Substitutions in a nanobody modelled against a Blautia OmpR/PhoB-type domain

A helical tyrosine marked the binding site on the target, an OmpR/PhoB-type domain-containing protein from Blautia. Glutamates and an arginine lay beside it, and nearby loops supplied lysines and a phenylalanine. The binder was a 118-residue nanobody, numbered sequentially along its chain, as was the target. All structures and binding outcomes came from computed predictions, and none was measured.

Target sequence: MKDRRRCFGKMQMEEKQHLLIRKGREVRIGPYEFEVLFYMLEHIGAVVSREEINEALPSRKRDGGRNVDSHIKNLRRRLDMHDVILSVRSVGYRIDEEKFYRKVTGKDF

Starting nanobody: EVQLQESGGGLVQAGGSLRLSCAASGSISSSDDYGWYRQAPGKQREVVAVILGTGFTLYVDSVKGRFTISRDNAKNTVYLQMNSLKPEDTAVYYCNVDRGPTDDDEEWGKGTLVTVSS

Folding the sequences together gives this model.
């Protein structure tokens, strides 16, 4: 089975290794944060619920969405994406497509 | 390795239009990101527009609604359509390709001069 590789400007994700590279440097995030980010990028722009995100995680970590908020907090901090990974009150989270691409291109817009 | 050749620069009156072309050759992929940058005399080079391998486009605010970046994969060419040109758009315009997450994955063209007279 081939390893999935996704590139977004200066950001690269490699699924099997949970490898995240940004601007030529590896960025260490937890395996569950990687899975959350990967899922949300598959649905970029769309609002995804805590339940949907939780269902995308390995089954041993399905706990009703409680850990999803913690994973989002860690992603925002480690990737400097507080303005990109947005909360949608009473619904869930979304990655804003334009803000995401502006952040990962490595360009000063 | 990728080679980029810009063309289409020149002198144009304010309010006019110009289309820049960037022909790409070598080890190119439809998934590569392309951009247009410009450098005015005495200023730092700045991004103007980017088209990502996904087809998503980004523009600096000063050109939104006036400039359009596009690509023709059959011709391996990226375009910048510049409408409603202003004197402050005067600059050398550079094409760029970005093929990965490091600076070593970028290639630049030699530039083409655009002069907008008032």
């Amino acid at each position: 089975m081939k390893d999935r590789r996704r590139c977004f400007g200066k950001m690269q994700m490699e699924e099997k290794q949970h490898l995240l590279i940004r601007k030529g440097r590896e960025v260490r995030i937890g395996p569950y944060e990687f899975e959350v980010l990967f899922y949300m990028l598959e649905h970029i722009g769309a609002v995804v619920s805590r339940e949907e995100i939780n269902e995308a995680l390995p089954s041993r970590k399905r706990d009703g969405g409680r850990n999803v908020d913690s994973h989002i907090k860690n992603l925002r901090r480690r990737l400097d994406m507080h303005d990109v990974i947005l909360s949608v009150r009473s619904v869930g989270y979304r990655i804003d497509e334009e803000k995401f691409y502006r952040k990962v291109t490595g360009k000063d817009f | 390795e990728v080679q980029l050749q810009e063309s289409g620069g020149g002198l144009v009156q304010a309010g006019g239009s110009l289309r820049l072309s960037c022909a790409a050759s070598g080890s190119i992929s439809s998934s590569d990101d392309y951009g247009w940058y410009r450098q005015a005399p005495g200023k730092q080079r700045e991004v103007v527009a980017v088209i990502l391998g996904t087809g998503f486009t980004l523009y600096v605010d000063s050109v939104k609604g006036r400039f359009t970046i596009s690509r023709d994969n059959a011709k391996n060419t990226v375009y910048l359509q510049m409408n409603s040109l202003k004197p402050e758009d005067t600059a050398v315009y550079y094409c760029n390709v970005d093929r990965g997450p490091t600076d070593d994955d970028e290639e630049w063209g030699k530039g083409t001069l655009v002069t907008v007279s008032s």

In the starting model, nanobody CDR2 residues Leu52, Phe56 and Leu58 gathered around target Tyr101, while Val47, Val50 and Leu58 covered target Phe109. In CDR3, Asp98 formed salt bridges with target Lys10 and Lys107, and Glu106 with Lys107. Each mutant was built from the best design so far and compared with it. All substitutions were in the nanobody.

Leu52Lys, Leu58Tyr and Asp98Pro made predicted binding far worse. The two CDR2 leucines had lain against target Tyr101, and Asp98 had paired with both loop lysines. The mutant could not be placed reliably, so its contacts were unknown. Added charge at a nonpolar contact, extra bulk or the missing carboxylate could each have contributed.

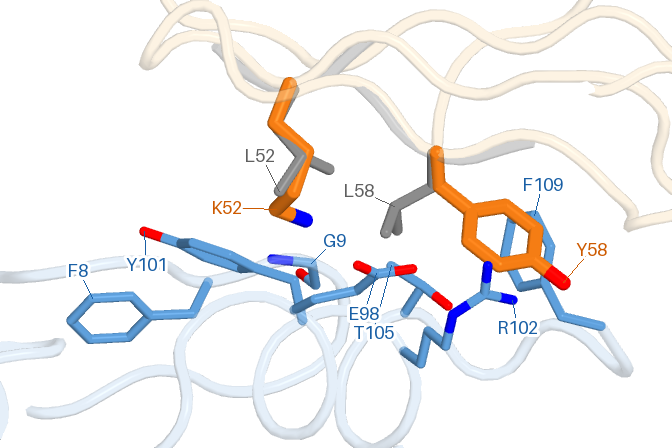
Leu52Lys and Leu58Tyr on the earlier pose near target Tyr101, Thr105 and Phe109, with old side chains gray, new ones orange and target residues blue. Here and below, any dashes link polar atoms that lie close in one sampled model; the description keeps to bonds found in a majority of the models.

In the model, Leu52Asn with Glu106Phe left the nanobody far poorer at binding. No dependable pose emerged. Asparagine offered less nonpolar surface than leucine had presented to target Tyr101 and Thr105, and phenylalanine could not keep the CDR3 salt bridge to Lys107.

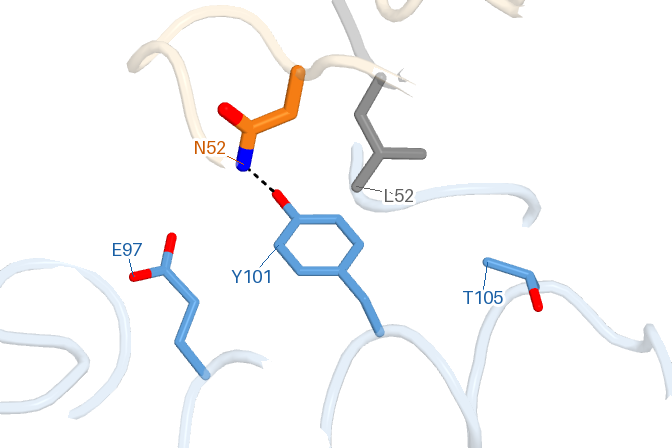
Leu52Asn near target Glu97, Tyr101 and Thr105.

The computed effect of Leu58Tyr with Asp98Ser was strongly unfavorable, and the pose was uncertain. Tyrosine may have been too large for leucine's place among target Tyr101, Arg102 and Phe109, while serine lacked the charge that had held Lys10 and Lys107.

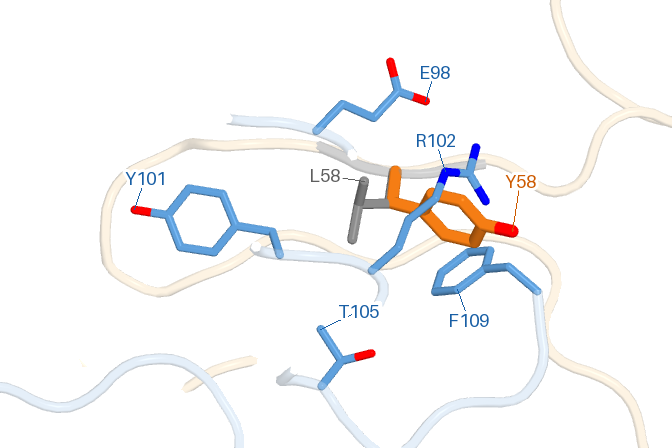
Leu58Tyr on the earlier pose near target Tyr101, Arg102 and Phe109.

Asp33Ile and Pro101Val improved predicted binding. In CDR1, aspartate had only grazed target Gly9, whereas isoleucine packed against it. In CDR3, valine kept proline's contact with target Lys10 and its backbone hydrogen bond to Gly24, and also reached Gln12. Nanobody Ser31 gained a contact with target Cys7. The branched side chains probably fitted this loop and strand more closely, though their contributions could not be separated. Both were carried forward.

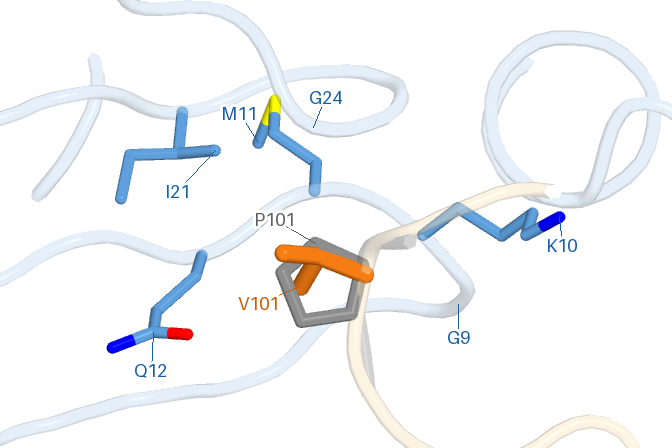
Pro101Val near target Lys10, Gln12 and Gly24.

Ile33Phe, Thr102Val and Asp103Val appeared to leave the modelled nanobody a much weaker binder, without a settled pose. A ring may have crowded target Gly9, where isoleucine had fitted. In CDR3, Thr102 had made a backbone hydrogen bond to target Lys10, which valine could in principle retain, but the salt bridge from Asp103 to that lysine required an acid.

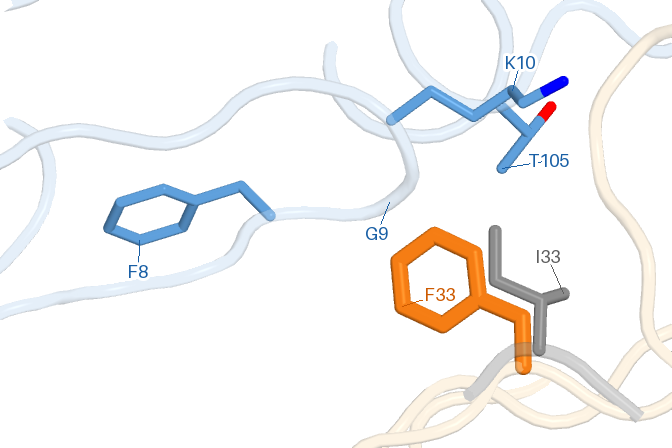
Ile33Phe on the earlier pose near target Gly9, Lys10 and Thr105.

For Leu52Arg with Asp98Ala, the predicted effect was highly unfavorable, and no reliable complex was obtained. Arginine put a long, charged group where leucine had met target Tyr101 and Thr105, and alanine gave up the salt bridges to Lys10 and Lys107. Both made the nanobody more positive, which probably suited this lysine-bearing site poorly.

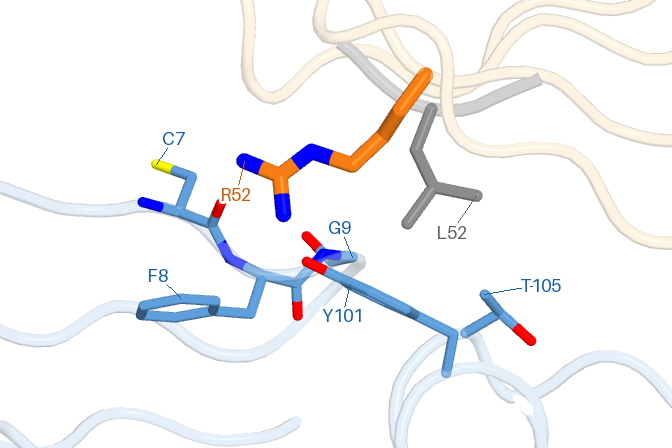
Leu52Arg on the earlier pose near target Gly9, Tyr101 and Thr105.

Ile33Gly and Tyr59Lys weakened predicted binding. Glycine had no side chain to rest on target Gly9. At CDR2 position 59, a backbone hydrogen bond to target Arg102 gave way to glancing contacts with Arg102 and Phe109. The Ser31 contact with target Cys7 and the Asp98 bridge to Lys107 also disappeared. New contacts from nanobody Tyr37 to Lys107 and Glu106 to Lys10 apparently did not compensate.

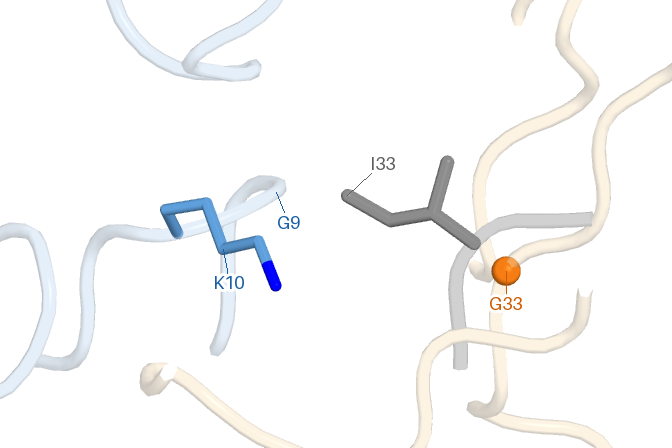
Ile33Gly near target Gly9 and Lys10.

In the model, Tyr34Leu with Thr54Asn left the nanobody better at binding. CDR1 position 34 made no steady target contact with either side chain. In CDR2, threonine had only brushed target Cys7 and Tyr101, whereas the asparagine formed a hydrogen bond to Tyr101. That bond plausibly outweighed the lost contacts of Ser31 with target Cys7 and Leu52 with Thr105, although an indirect effect of Leu34 remained possible. Both substitutions were kept.

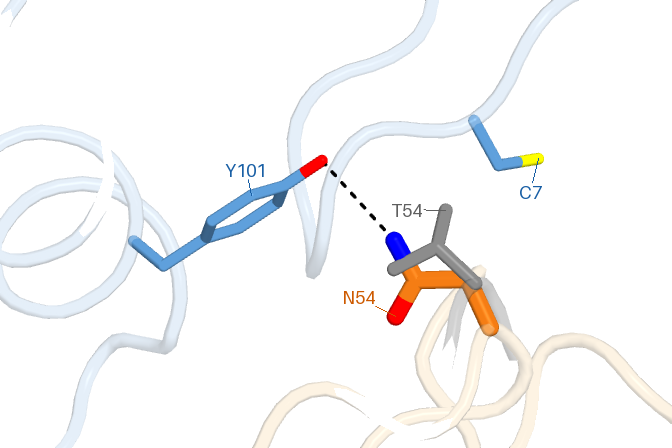
Thr54Asn near target Cys7 and Tyr101.

The computed effect of Phe56Tyr, Val101His and Glu106Gln was favorable. Tyrosine kept a ring against target Glu97 and Tyr101 but lost Glu98. Histidine only skimmed target Gln12, Lys23 and Gly24, where valine had packed on Gln12, and glutamine gave up the salt bridge to Lys107. Nanobody Tyr59 also lost its bond to target Arg102, while Leu52 gained contacts with Gly9 and Thr105. Closer seating of Leu52 may have helped, but the contacts did not clearly explain the gain. This mutant became the best design so far.

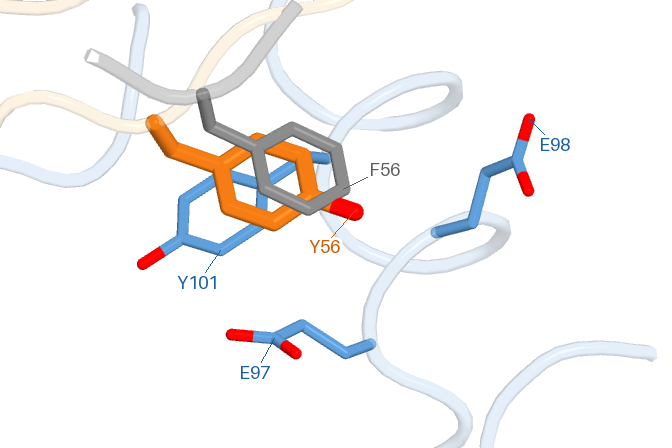
Phe56Tyr near target Glu97, Glu98 and Tyr101.

Tyr56Arg with Leu58Phe made predicted binding much worse and left the pose unresolved. Arginine might have paired with the target's helical glutamates, but it replaced a ring lying against Tyr101. Phenylalanine, like tyrosine earlier, may have been too bulky between target Tyr101 and Phe109.

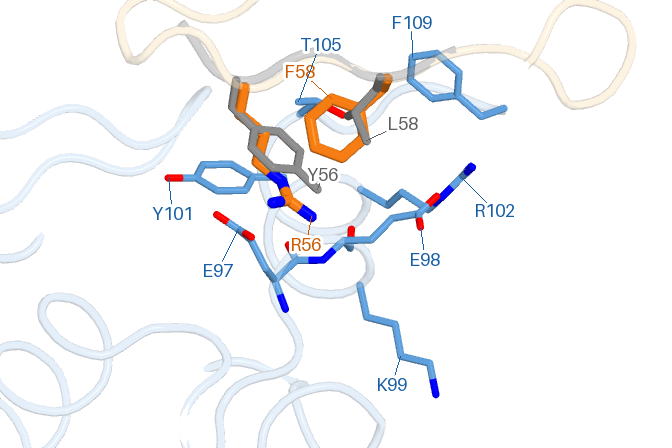
Tyr56Arg and Leu58Phe on the earlier pose near target Glu97, Tyr101 and Phe109.

Tyr56Met, His101Gln and Asp103Trp appeared to leave the modelled nanobody worse at binding. Methionine touched target Glu97, Glu98 and Tyr101, and glutamine packed against Gln12. Tryptophan kept the contact with target Lys23 and reached Gly106, but lost the backbone hydrogen bond to Lys10. Nanobody Tyr59 regained its bond to target Arg102, while Leu52 left Gly9. The added contacts may have been worth less than the ring and the acid they replaced.

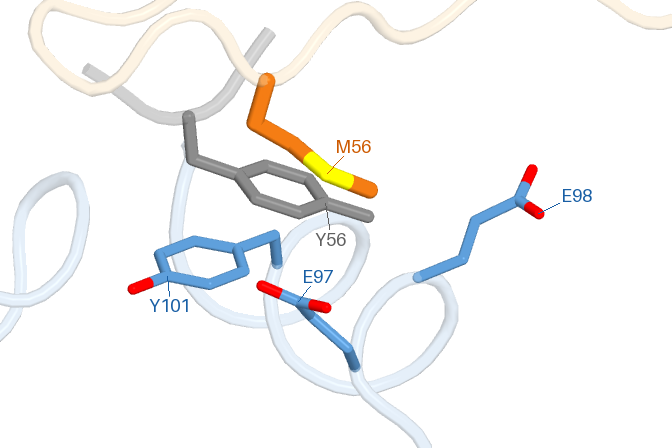
Tyr56Met near target Glu97, Glu98 and Tyr101.

The predicted effect of Leu52Ser with Arg99Glu was unfavorable. Leucine had spanned target Gly9, Tyr101 and Thr105, whereas serine reached only Tyr101. CDR3 position 99 stayed at the fringe of target Lys10 despite its reversed charge. Nanobody Asn54 and Tyr56 gained packing on the helix, but framework Asp61 lost a salt bridge to target Arg102. The shorter side chain at position 52 was the likelier cause.

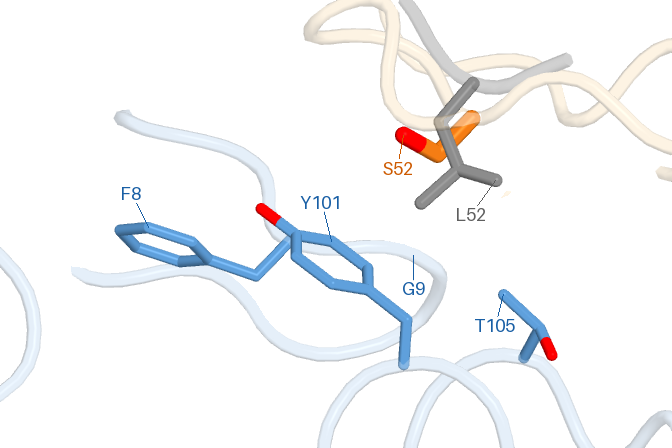
Leu52Ser near target Gly9, Tyr101 and Thr105.

Ile33Lys, Leu58Asn and His101Phe sharply weakened predicted binding, and the model found no trustworthy pose. Isoleucine had been lying against target Gly9, Lys10 and Thr105, so a lysine there risked repulsion from Lys10. Asparagine made the contact with target Tyr101 and Phe109 polar. The histidine had been peripheral, and the effect of replacing it was unclear.

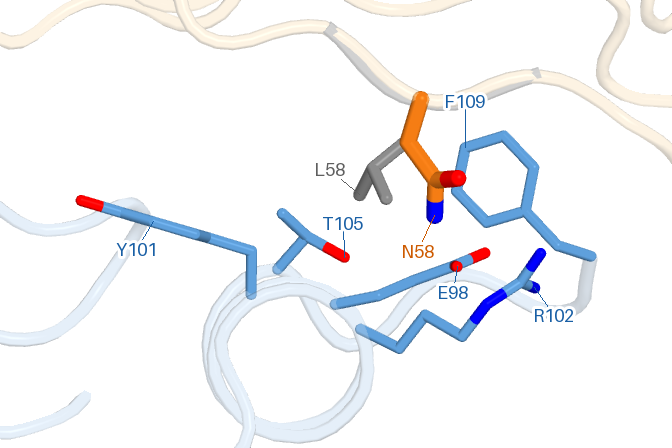
Leu58Asn on the earlier pose near target Tyr101, Arg102 and Phe109.

In the model, Ile33Thr with Leu52Asp left the nanobody far worse at binding. Threonine retained only a faint contact with target Gly9. Aspartate still met target Tyr101 and hydrogen-bonded to the Gly9 backbone, but lost Thr105. Nanobody Asn54 gained a hydrogen bond to the target Cys7 backbone, and Asp103 a salt bridge to Lys10. These polar gains apparently could not replace the nonpolar packing.

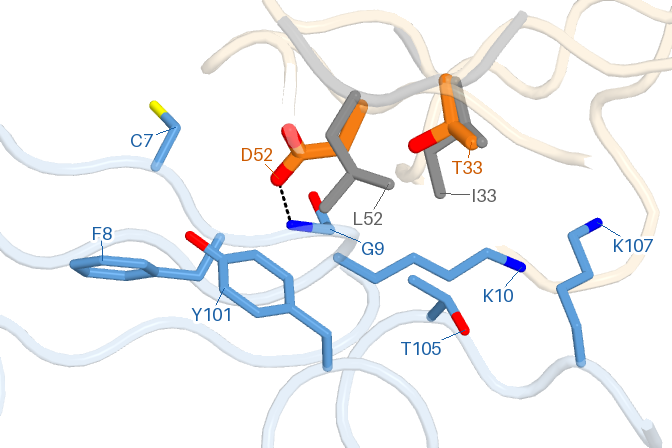
Ile33Thr and Leu52Asp near target Gly9, Lys10, Tyr101 and Thr105.

The computed effect of Leu58Tyr with His101Leu was strongly unfavorable, with no credible pose. Nanobody Asp98 was intact here, and the histidine had only skimmed target Gln12, Lys23 and Gly24. This pointed to a poor fit of tyrosine among target Tyr101, Arg102 and Phe109, without proving it.

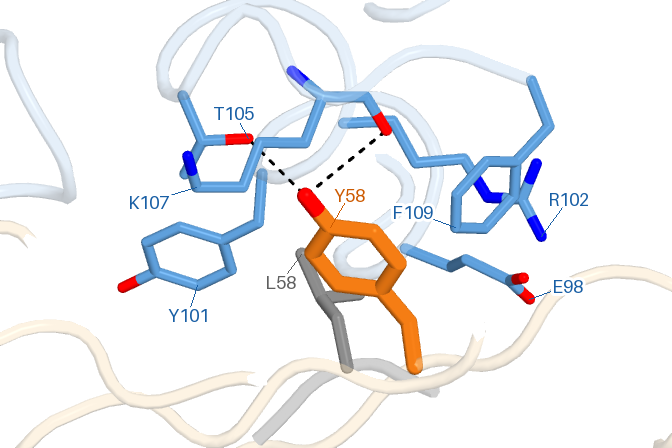
Leu58Tyr near target Tyr101, Arg102 and Phe109.

Asp98Phe and Gly100Leu made predicted binding far worse and the pose unreliable. Phenylalanine could not form the salt bridges to target Lys10 and Lys107. Leucine added bulk where the CDR3 glycine had passed close to target Gly9, Lys10 and Gln12, and may also have restricted the loop.

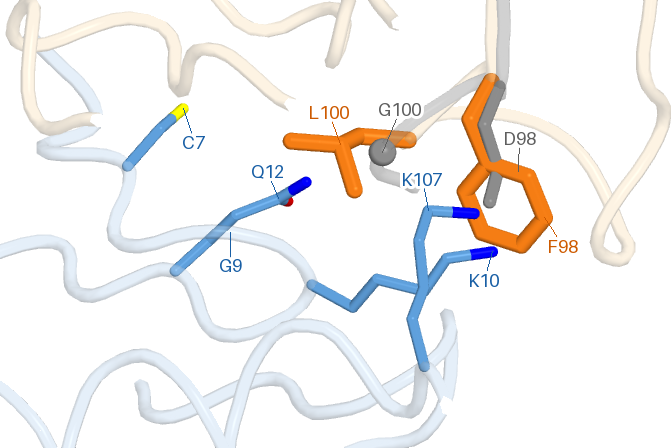
Asp98Phe and Gly100Leu on the earlier pose near target Gly9, Lys10 and Lys107.

The best design overall carried Asp33Ile, Tyr34Leu, Thr54Asn, Phe56Tyr, Pro101His and Glu106Gln. It was predicted to bind far better than the starting nanobody, with moderate confidence in the modelled interface.

Final nanobody: EVQLQESGGGLVQAGGSLRLSCAASGSISSSDILGWYRQAPGKQREVVAVILGNGYTLYVDSVKGRFTISRDNAKNTVYLQMNSLKPEDTAVYYCNVDRGHTDDDQEWGKGTLVTVSS

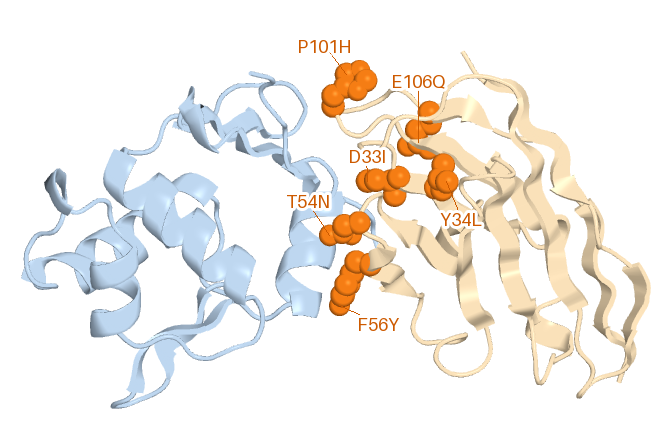
The final complex, with the target pale blue, the nanobody pale orange and side chains that differ from the start as orange spheres.

The predictions favored aliphatic side chains at the center of the interface: nanobody Ile33 and Leu52 against target Gly9 and Thr105, and Leu52 and Leu58 against Tyr101. They also favored an aromatic residue at position 56 and a hydrogen-bonding asparagine at 54, both facing that tyrosine. Nanobody Val47, Val50 and Leu58 covered target Phe109, although the valines were never varied. Around this core, the preferred designs kept Asp98 between target Lys10 and Lys107 and Asp103 near Lys10 and Lys23, with framework Asp61 and Lys64 pairing with target Arg102 and Glu98. Positions 101 and 106 tolerated some change. Because substitutions were always combined, these preferences remained inferences. The predictions argued against polar or charged residues at 33 and 52, replacing Leu58 with a ring or a polar group, removing the acid at 98, and trading nonpolar packing for extra hydrogen bonds.